Designing a minibinder against a Beijerinckia host attachment protein

The target is a host attachment protein from Beijerinckia, or possibly one domain of it. Its binding site spans a strand, the following loop and a neighboring helix.

Target sequence: MERVRIPRQGWILVCDGAKAQILRNDGEATRLDLKPVEDFALPQAPARELGTDRPGRVYESHGTSRSALEQTDWHEQNEIDFLSDVADVLDKEIKHYAVKSLIVIAPPKALGVLRERLSPAARGIVTAEIDKDFMKLPVKEIAARLSA

Starting minibinder, 63 residues: QMTEEEKQKDFMFTYLRKNPDTMSPENRAAFDAMVEAGDEDYERLYAIYKEGRRDREAAAANQ

Structure prediction before any mutation:
């Protein structure tokens, strides 16, 4: 992975299908100071509604067909929906704050969804894409890896 | 450090604030009242968020 440069006030999106973190460099490109802007997670149905909303409704509407595969597709669709909604928020924040530089760090599937959903304006300021899952790393570790 | 539920609520509030047209007029009024009162009821917020997404997906499918 080549070294990535993030100017002062550049943004970083770190996400997977279940979580998204947006960081801003308040330092210099040569000495990062990453501050959290947003820290999001995929909303979960309240426990009492989870089984009723998905398997029961699909089950009733479509009979006895492959419910295990339908449940897998439902979870994957929820992650795609989350990533799409994250992209919509990010597009509006980029415009609002006049963000000029964006780095996207996400696993390959999530990158694919984000590429398709981000507006042309947002895609035009992406300076690097890193196809890794950094969601488990503390912010300081993310900064260290980007500075290496 | 935010809890998982706080991150989930923060996402839903942020998304709905940025995309108010995803909500029905009734849900928009309810959402605005929640924001003004500082109400963070997860179940209520989740219902508003999910209803708006279903309506958006239905509209997109008809294009």
């Amino acid at each position: 992975m080549e070294r990535v440069r993030i100017p002062r006030q550049g943004w970083i999106l770190v996400c997977d299908g279940a979580k998204a973190q947006i960081l801003r460099n308040d330092g210099e490109a040569t000495r990062l100071d990453l501050k959290p802007v947003e820290d999001f997670a995929l909303p979960q149905a309240p426990a009492r509604e989870l089984g009723t909303d998905r398997p029961g409704r699909v089950y009733e509407s479509h009979g006895t067909s492959r419910s295990a595969l339908e449940q897998t597709d439902w979870h994957e669709q929820n992650e795609i929906d989350f990533l799409s909604d994250v992209a919509d928020v990010l597009d509006k924040e980029i415009k609002h704050y006049a963000v000029k530089s964006l780095i996207v760090i996400a696993p390959p599937k999530a990158l694919g969804v984000l590429r398709e959903r981000l507006s042309p304006a947002a895609r035009g300021i992406v300076t690097a894409e890193i196809d890794k899952d950094f969601m488990k790393l503390p912010v300081k570790e993310i900064a260290a890896r980007l500075s290496a | 450090q935010m809890t998982e539920e706080e991150k989930q609520k923060d996402f839903m509030f942020t998304y709905l604030r940025k995309n108010p047209d995803t909500m029905s007029p009734e849900n928009r009024a309810a959402f605005d009242a929640m924001v003004e009162a500082g109400d963070e009821d997860y179940e209520r917020l989740y219902a508003i968020y999910k209803e708006g997404r279903r309506d958006r997906e239905a509209a997109a499918a008809n294009q």

On the target, Phe40, Pro43, Phe82, Val86 and Val89 offer nonpolar surface, while Asp81, Asp85 and Asp88 form an acidic stripe along the helix. The binder meets them with its helices 1 and 3. All the structures and binding outcomes here come from computation, with nothing measured. Each mutant is built on and compared with the best design so far, which I call the template.

1. By the model's reckoning, Phe11→Met/Met12→Gln/Tyr46→Phe is a far weaker binder than the template, here the starting design. All three original side chains touch target Pro43, with Phe11 also reaching the nonpolar patch and Tyr46 lying along the target loop. The mutant cannot be placed reliably, so no single replacement can be blamed.

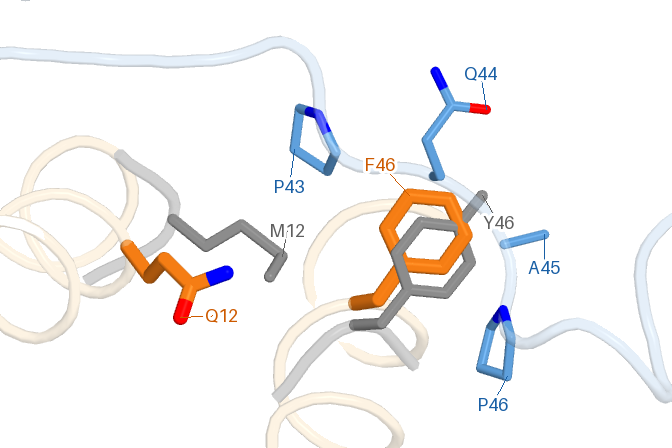
Tyr46→Phe and Met12→Gln overlaid on the template's pose by target Pro43 to Pro46, with old side chains gray, new ones orange and target residues blue. In every panel, a dashed line is a polar contact in that particular model; the text counts only contacts that most of the models share.

2. Under Asp10→Arg, predicted affinity holds steady. On helix 1, Asp10 sits near the like-charged target Glu38, whereas arginine forms a salt bridge with it and touches target Phe40. That looks favorable, but a salt bridge may only repay the cost of stripping water from its charges. The template keeps Asp10.

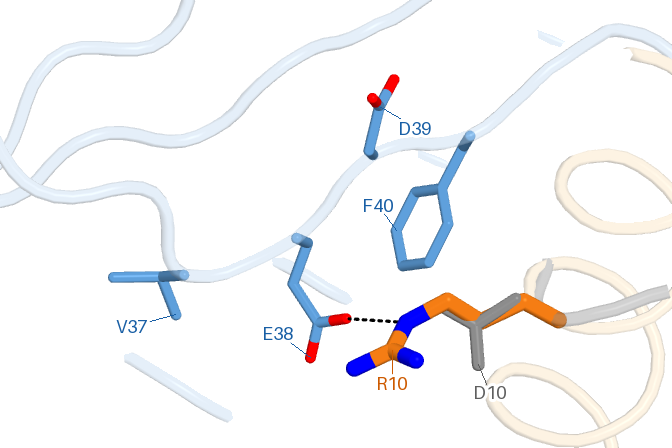
Asp10→Arg beside target Glu38, Asp39 and Phe40.

3. With Tyr42→Trp, modelled binding goes down. This helix 3 tyrosine hydrogen-bonds to the backbone of target Gln44 and rests against Gln44 and Pro46; tryptophan keeps only the Pro46 contact. Other hydrogen bonds to the target loop rearrange, apparently without making up for the missing hydroxyl.

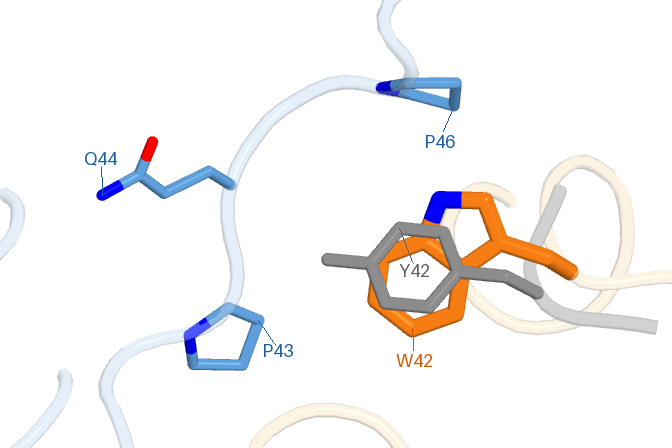
Tyr42→Trp near target Pro43, Gln44 and Pro46.

4. Tyr15→Ser/Arg53→Ala/Arg56→Pro leaves computed affinity greatly diminished. Serine hardly reaches target Asp85 and Val89, which Tyr15 covers, and the two arginines' salt bridges to the acidic stripe disappear. Proline may also distort helix 3, though these effects cannot be separated here.

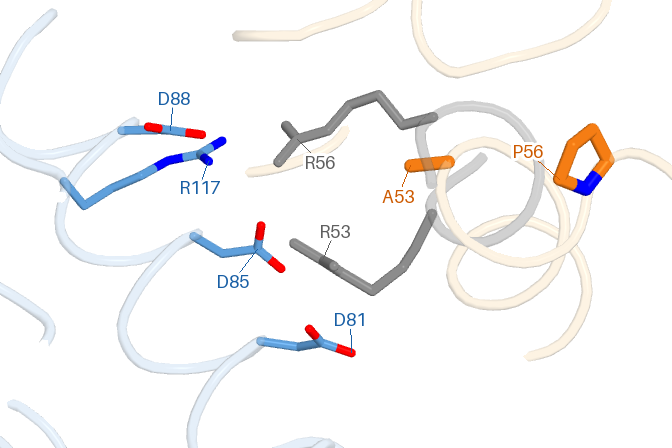
Arg53→Ala and Arg56→Pro with target Asp81, Asp85, Asp88 and Arg117.

5. The model rates Phe11→Val a far weaker binder than the template. Valine still touches target Phe40, Pro43 and Phe82 but no longer reaches Asp85 or Val86. Further along helix 1, binder Thr14, Tyr15 and Lys18 lose contacts too, suggesting that the large ring helps seat the whole helix.

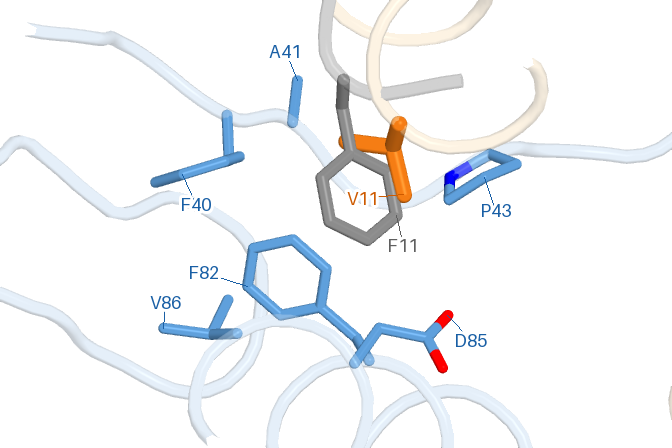
Phe11→Val among target Phe40, Pro43, Phe82, Asp85 and Val86.

6. Under Asp55→Glu, predicted affinity goes up, and this mutant becomes the template. Neither side chain at this helix 3 position makes lasting contact with the target, so the effect is presumably indirect. Binder Asn19 gains a hydrogen bond to target Asp88, binder Arg53 and Arg56 settle against target Asp85 and Asp88 respectively, and Arg56 is no longer close to target Arg117.

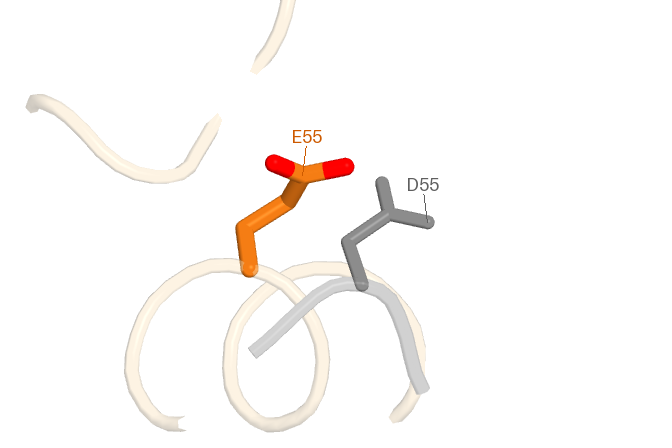
Asp55→Glu, with no target residue near enough to draw.

7. For Phe11→Ile/Arg53→Ser/Glu57→Arg, expected binding falls sharply. In the template, Phe11 fills the nonpolar patch, Arg53 pairs with target Asp81 and Asp85, and Glu57 has no stable partner. Losing the ring and the salt bridges is a plausible cause, but the mutant has no trustworthy bound structure to confirm it.

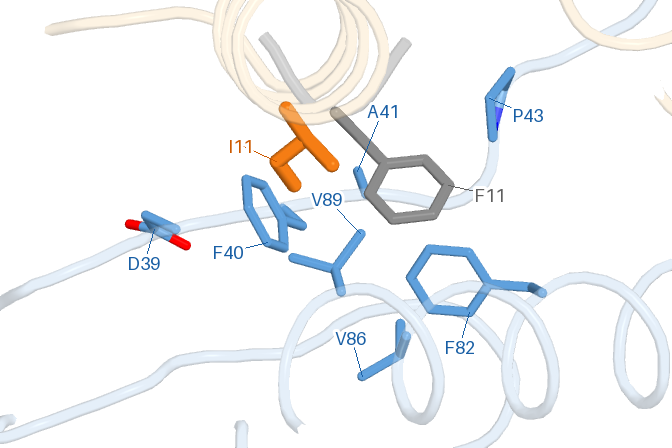
Phe11→Ile overlaid on the template's pose near target Phe40, Pro43, Phe82 and Val86.

8. Arg56→Gln leaves predicted affinity far below the template's. Arginine forms salt bridges with target Asp85 and Asp88, while the shorter, neutral glutamine finds no steady partner. Binder Lys7 and Phe11 also lose contact with target Phe40, although binder Lys50 picks up target Trp74. This single replacement suggests that positive charge facing the acidic stripe matters.

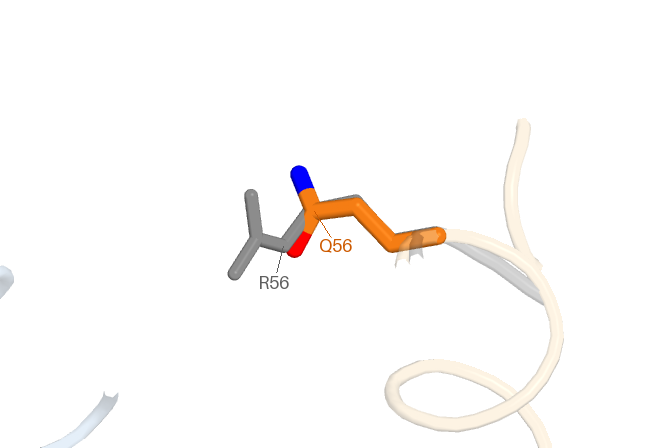
Arg56→Gln with the template overlaid on the mutant's pose and no target residue near enough to draw.

9. By the model's reckoning, Lys7→Phe/Tyr15→Phe/Lys18→Pro binds far more weakly. It removes the charge that pairs with target Asp39, takes the hydroxyl off Tyr15, and puts proline where helix 1 meets target Lys92 and Glu93. Any of these could contribute, and how the mutant docks is uncertain.

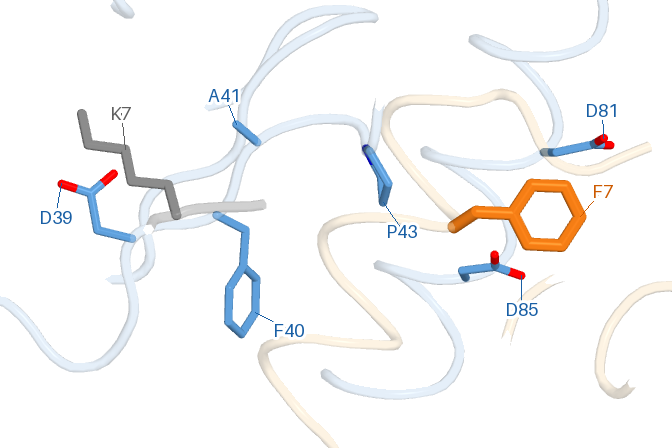
Lys7→Phe overlaid on the template's pose near target Asp39, Phe40 and Ala41.

10. Under Lys18→Leu/Asn19→Phe/Arg54→His, computed affinity rises, and all three replacements enter the template. Lys18 contacts target Lys92 and Glu93, whereas leucine lies against Val89 and Lys92. In the adjoining binder loop, phenylalanine trades Asn19's hydrogen bonds to target Asp88 and Lys92 for packing against them. Position 54 stays off the interface. Added nonpolar contact probably explains the gain, which comes despite binder Arg56 losing its bridge to target Asp85, but no replacement is tested alone.

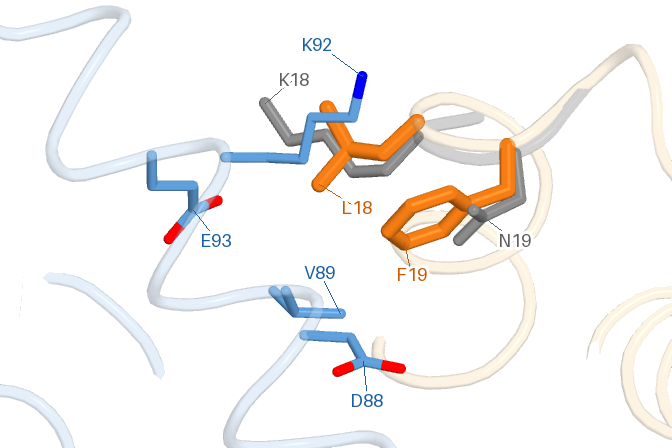
Lys18→Leu and Asn19→Phe by target Asp88, Val89, Lys92 and Glu93.

11. With Glu4→Lys/Arg17→Tyr/Glu43→Asp, modelled binding stays put, as does the template. Lys4 gives up the salt bridge to target Lys19, and Tyr17 loses only a glancing contact with target Glu93. Asp43, like the glutamate, touches target Pro46 and pairs with Arg48. The position 4 bridge seems dispensable, at least in this combination.

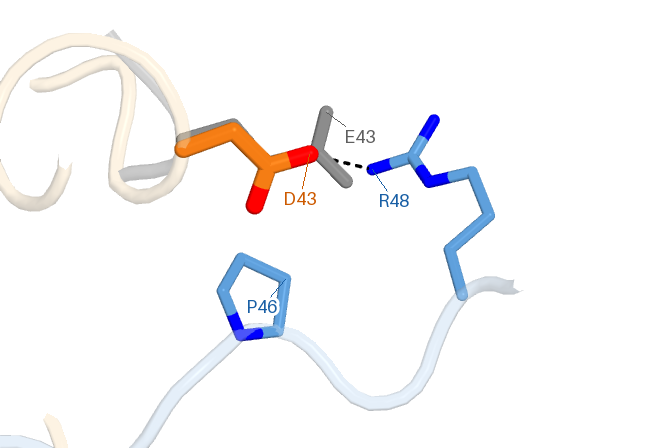
Glu43→Asp beside target Pro46 and Arg48.

12. Glu4→Leu/Lys7→Tyr/Phe19→Gln leaves expected affinity much diminished. The salt bridges to target Lys19 and Asp39 both go, with Tyr7 lying against target Ala41 and Pro43. Gln19 only grazes the helix surface that phenylalanine covers. The binder also shifts on the target, so the loss is hard to assign.

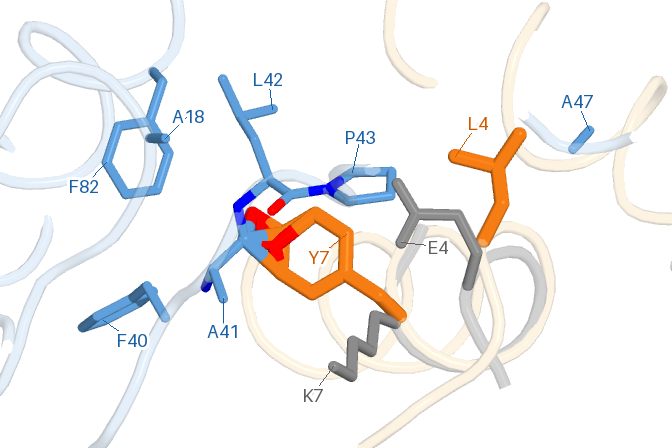
Lys7→Tyr and Glu4→Leu near target Phe40, Ala41 and Pro43, with the template overlaid on the mutant's pose.

13. The model makes Phe11→Tyr a far weaker binder than the template. Tyrosine still touches target Phe40, Pro43 and Phe82 and adds a hydrogen bond to Asp85, but loses Val86, while binder Tyr15 loses target Val89. The likely lesson is that this nonpolar patch accommodates a hydroxyl poorly, even when it finds a partner.

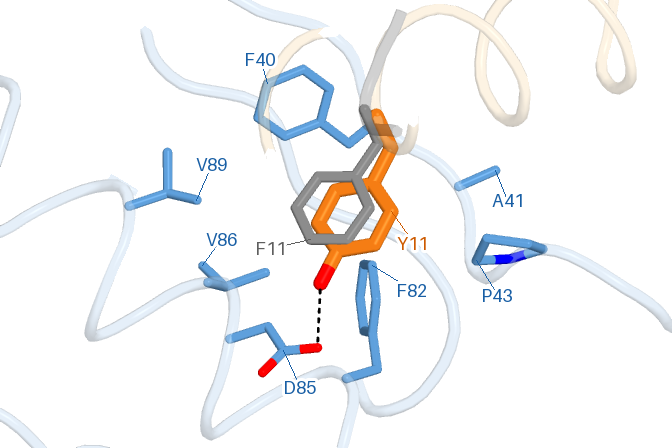
Phe11→Tyr among target Phe40, Pro43, Phe82, Asp85 and Val86.

14. Under Gln8→Glu, predicted affinity is about unchanged. This helix 1 glutamine hydrogen-bonds to the backbone of target Leu42. Glutamate loses that bond but lies along target Ala41 through Gln44, and the broader contact may compensate. The template keeps Gln8.

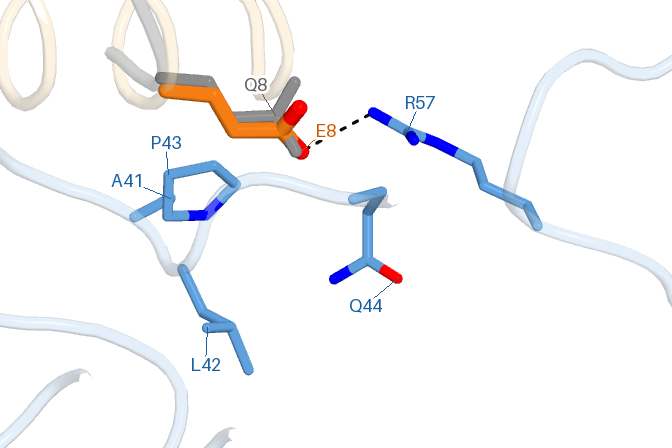
Gln8→Glu alongside target Ala41, Leu42, Pro43 and Gln44.

15. For Phe19→Tyr/Tyr49→Thr/Lys50→Asn, computed binding drops steeply. In the template, Phe19 covers target Asp88 and Lys92, Tyr49 spans from target Pro43 to a hydrogen bond with Asp85, and Lys50 merely brushes target Asn78. Threonine is probably too short to stand in for Tyr49, but the mutant yields no dependable complex to check.

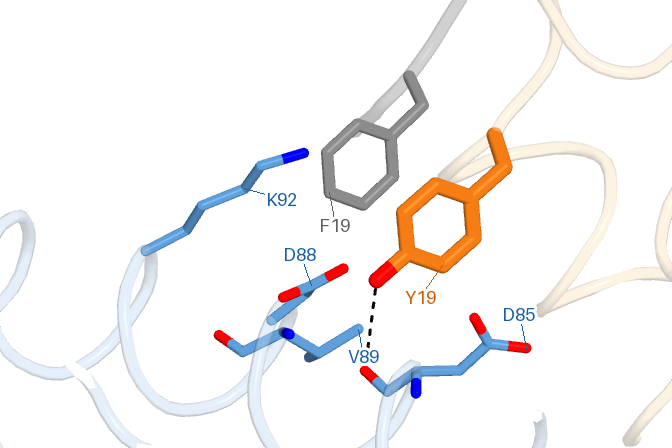
Phe19→Tyr near target Asp85, Asp88, Val89 and Lys92.

16. Glu4→Asp/Gln8→Phe/Glu43→Leu leaves modelled affinity far lower than the template's. Asp4 keeps its charge with less reach toward target Lys19. Phenylalanine cannot supply Gln8's hydrogen bond to target Leu42, nor leucine Glu43's salt bridge to target Arg48. With no reliable placement for the mutant, these remain possible causes only.

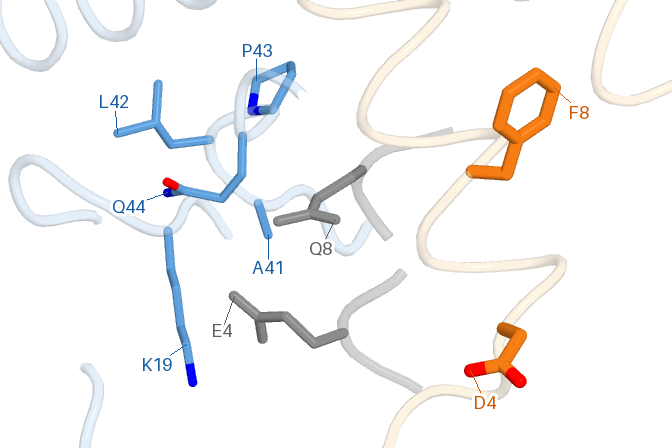
Gln8→Phe and Glu4→Asp overlaid on the template's pose by target Lys19 and Ala41 to Gln44.

17. By the model's reckoning, Met2→Glu/Glu4→Tyr/Tyr49→His is a weaker binder. Glu2 brings a like charge near target Asp39, and Tyr4 swaps a salt bridge for contact with target Lys19 and Ala41. His49 scarcely reaches target Pro43 and Asp85, and binder Arg56 lets go of target Asp88. New contacts from binder Lys7 and Phe19 apparently do not offset this.

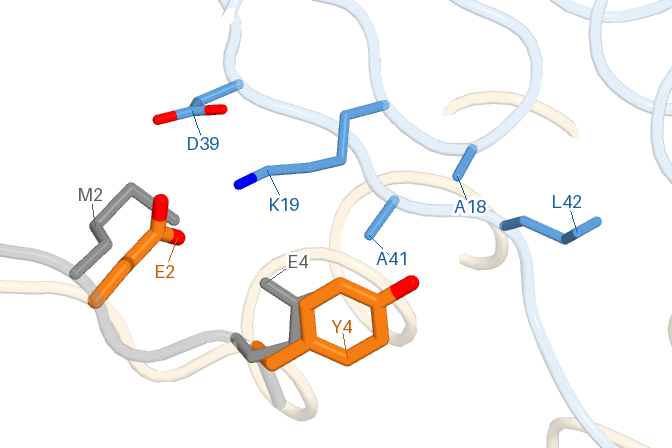
Glu4→Tyr and Met2→Glu near target Lys19, Asp39 and Ala41.

18. Under Thr14→His, predicted affinity goes down. On helix 1, histidine keeps threonine's contact with target Phe40 and adds a hydrogen bond to target Glu38, so the contacts do not explain the decline.

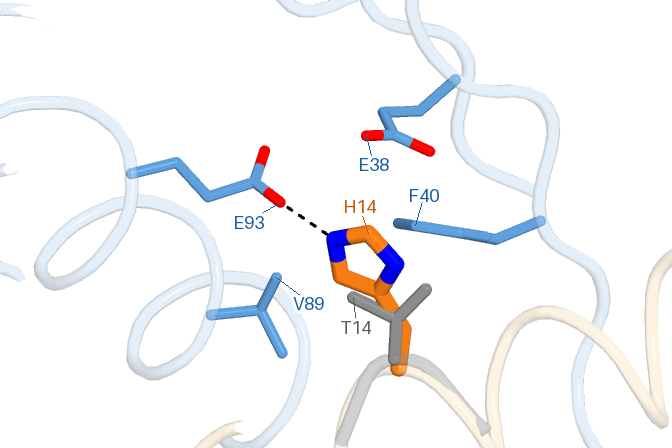
Thr14→His with target Glu38, Phe40, Val89 and Glu93.

The best design overall is mutant 10, which carries Lys18→Leu/Asn19→Phe/Arg54→His/Asp55→Glu and is predicted to bind far better than the start.

Final sequence: QMTEEEKQKDFMFTYLRLFPDTMSPENRAAFDAMVEAGDEDYERLYAIYKEGRHEREAAAANQ

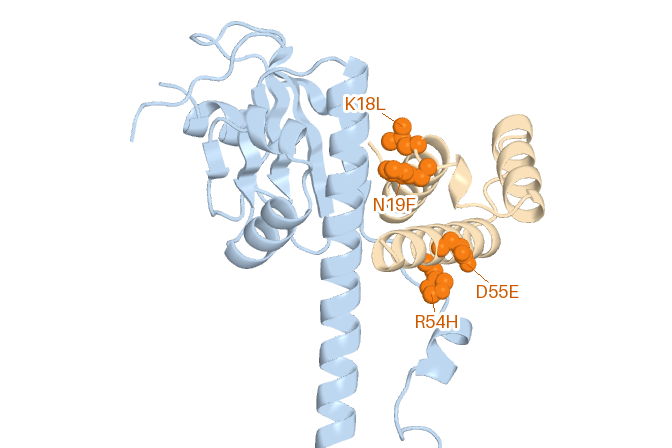
The final complex, with the target pale blue, the binder pale orange and side chains that differ from the start as orange spheres.

So what does this target want? The predictions favor phenylalanine at binder position 11, against target Phe40, Pro43, Phe82 and Val86, and arginine at 56, facing the acidic stripe. They also prefer tyrosine to tryptophan at 42, where it bonds to the target loop's backbone, threonine to histidine at 14, and glutamate to aspartate at 55, off the interface. Single replacements support each of these.

Combined replacements give softer evidence for nonpolar side chains at binder positions 18 and 19, near target Val89 and Lys92, and for keeping binder Lys7, Tyr15, Tyr46, Tyr49, Arg53 and an acid at 43. Arginine at 10, glutamate at 8 and, in one combination, lysine at 4 are tolerated without predicted gain. The predictions argue against shrinking Phe11, adding a hydroxyl to it or neutralizing Arg56, and more tentatively against proline in the contacting helices. An extra hydrogen bond or salt bridge is not enough by itself to expect tighter binding.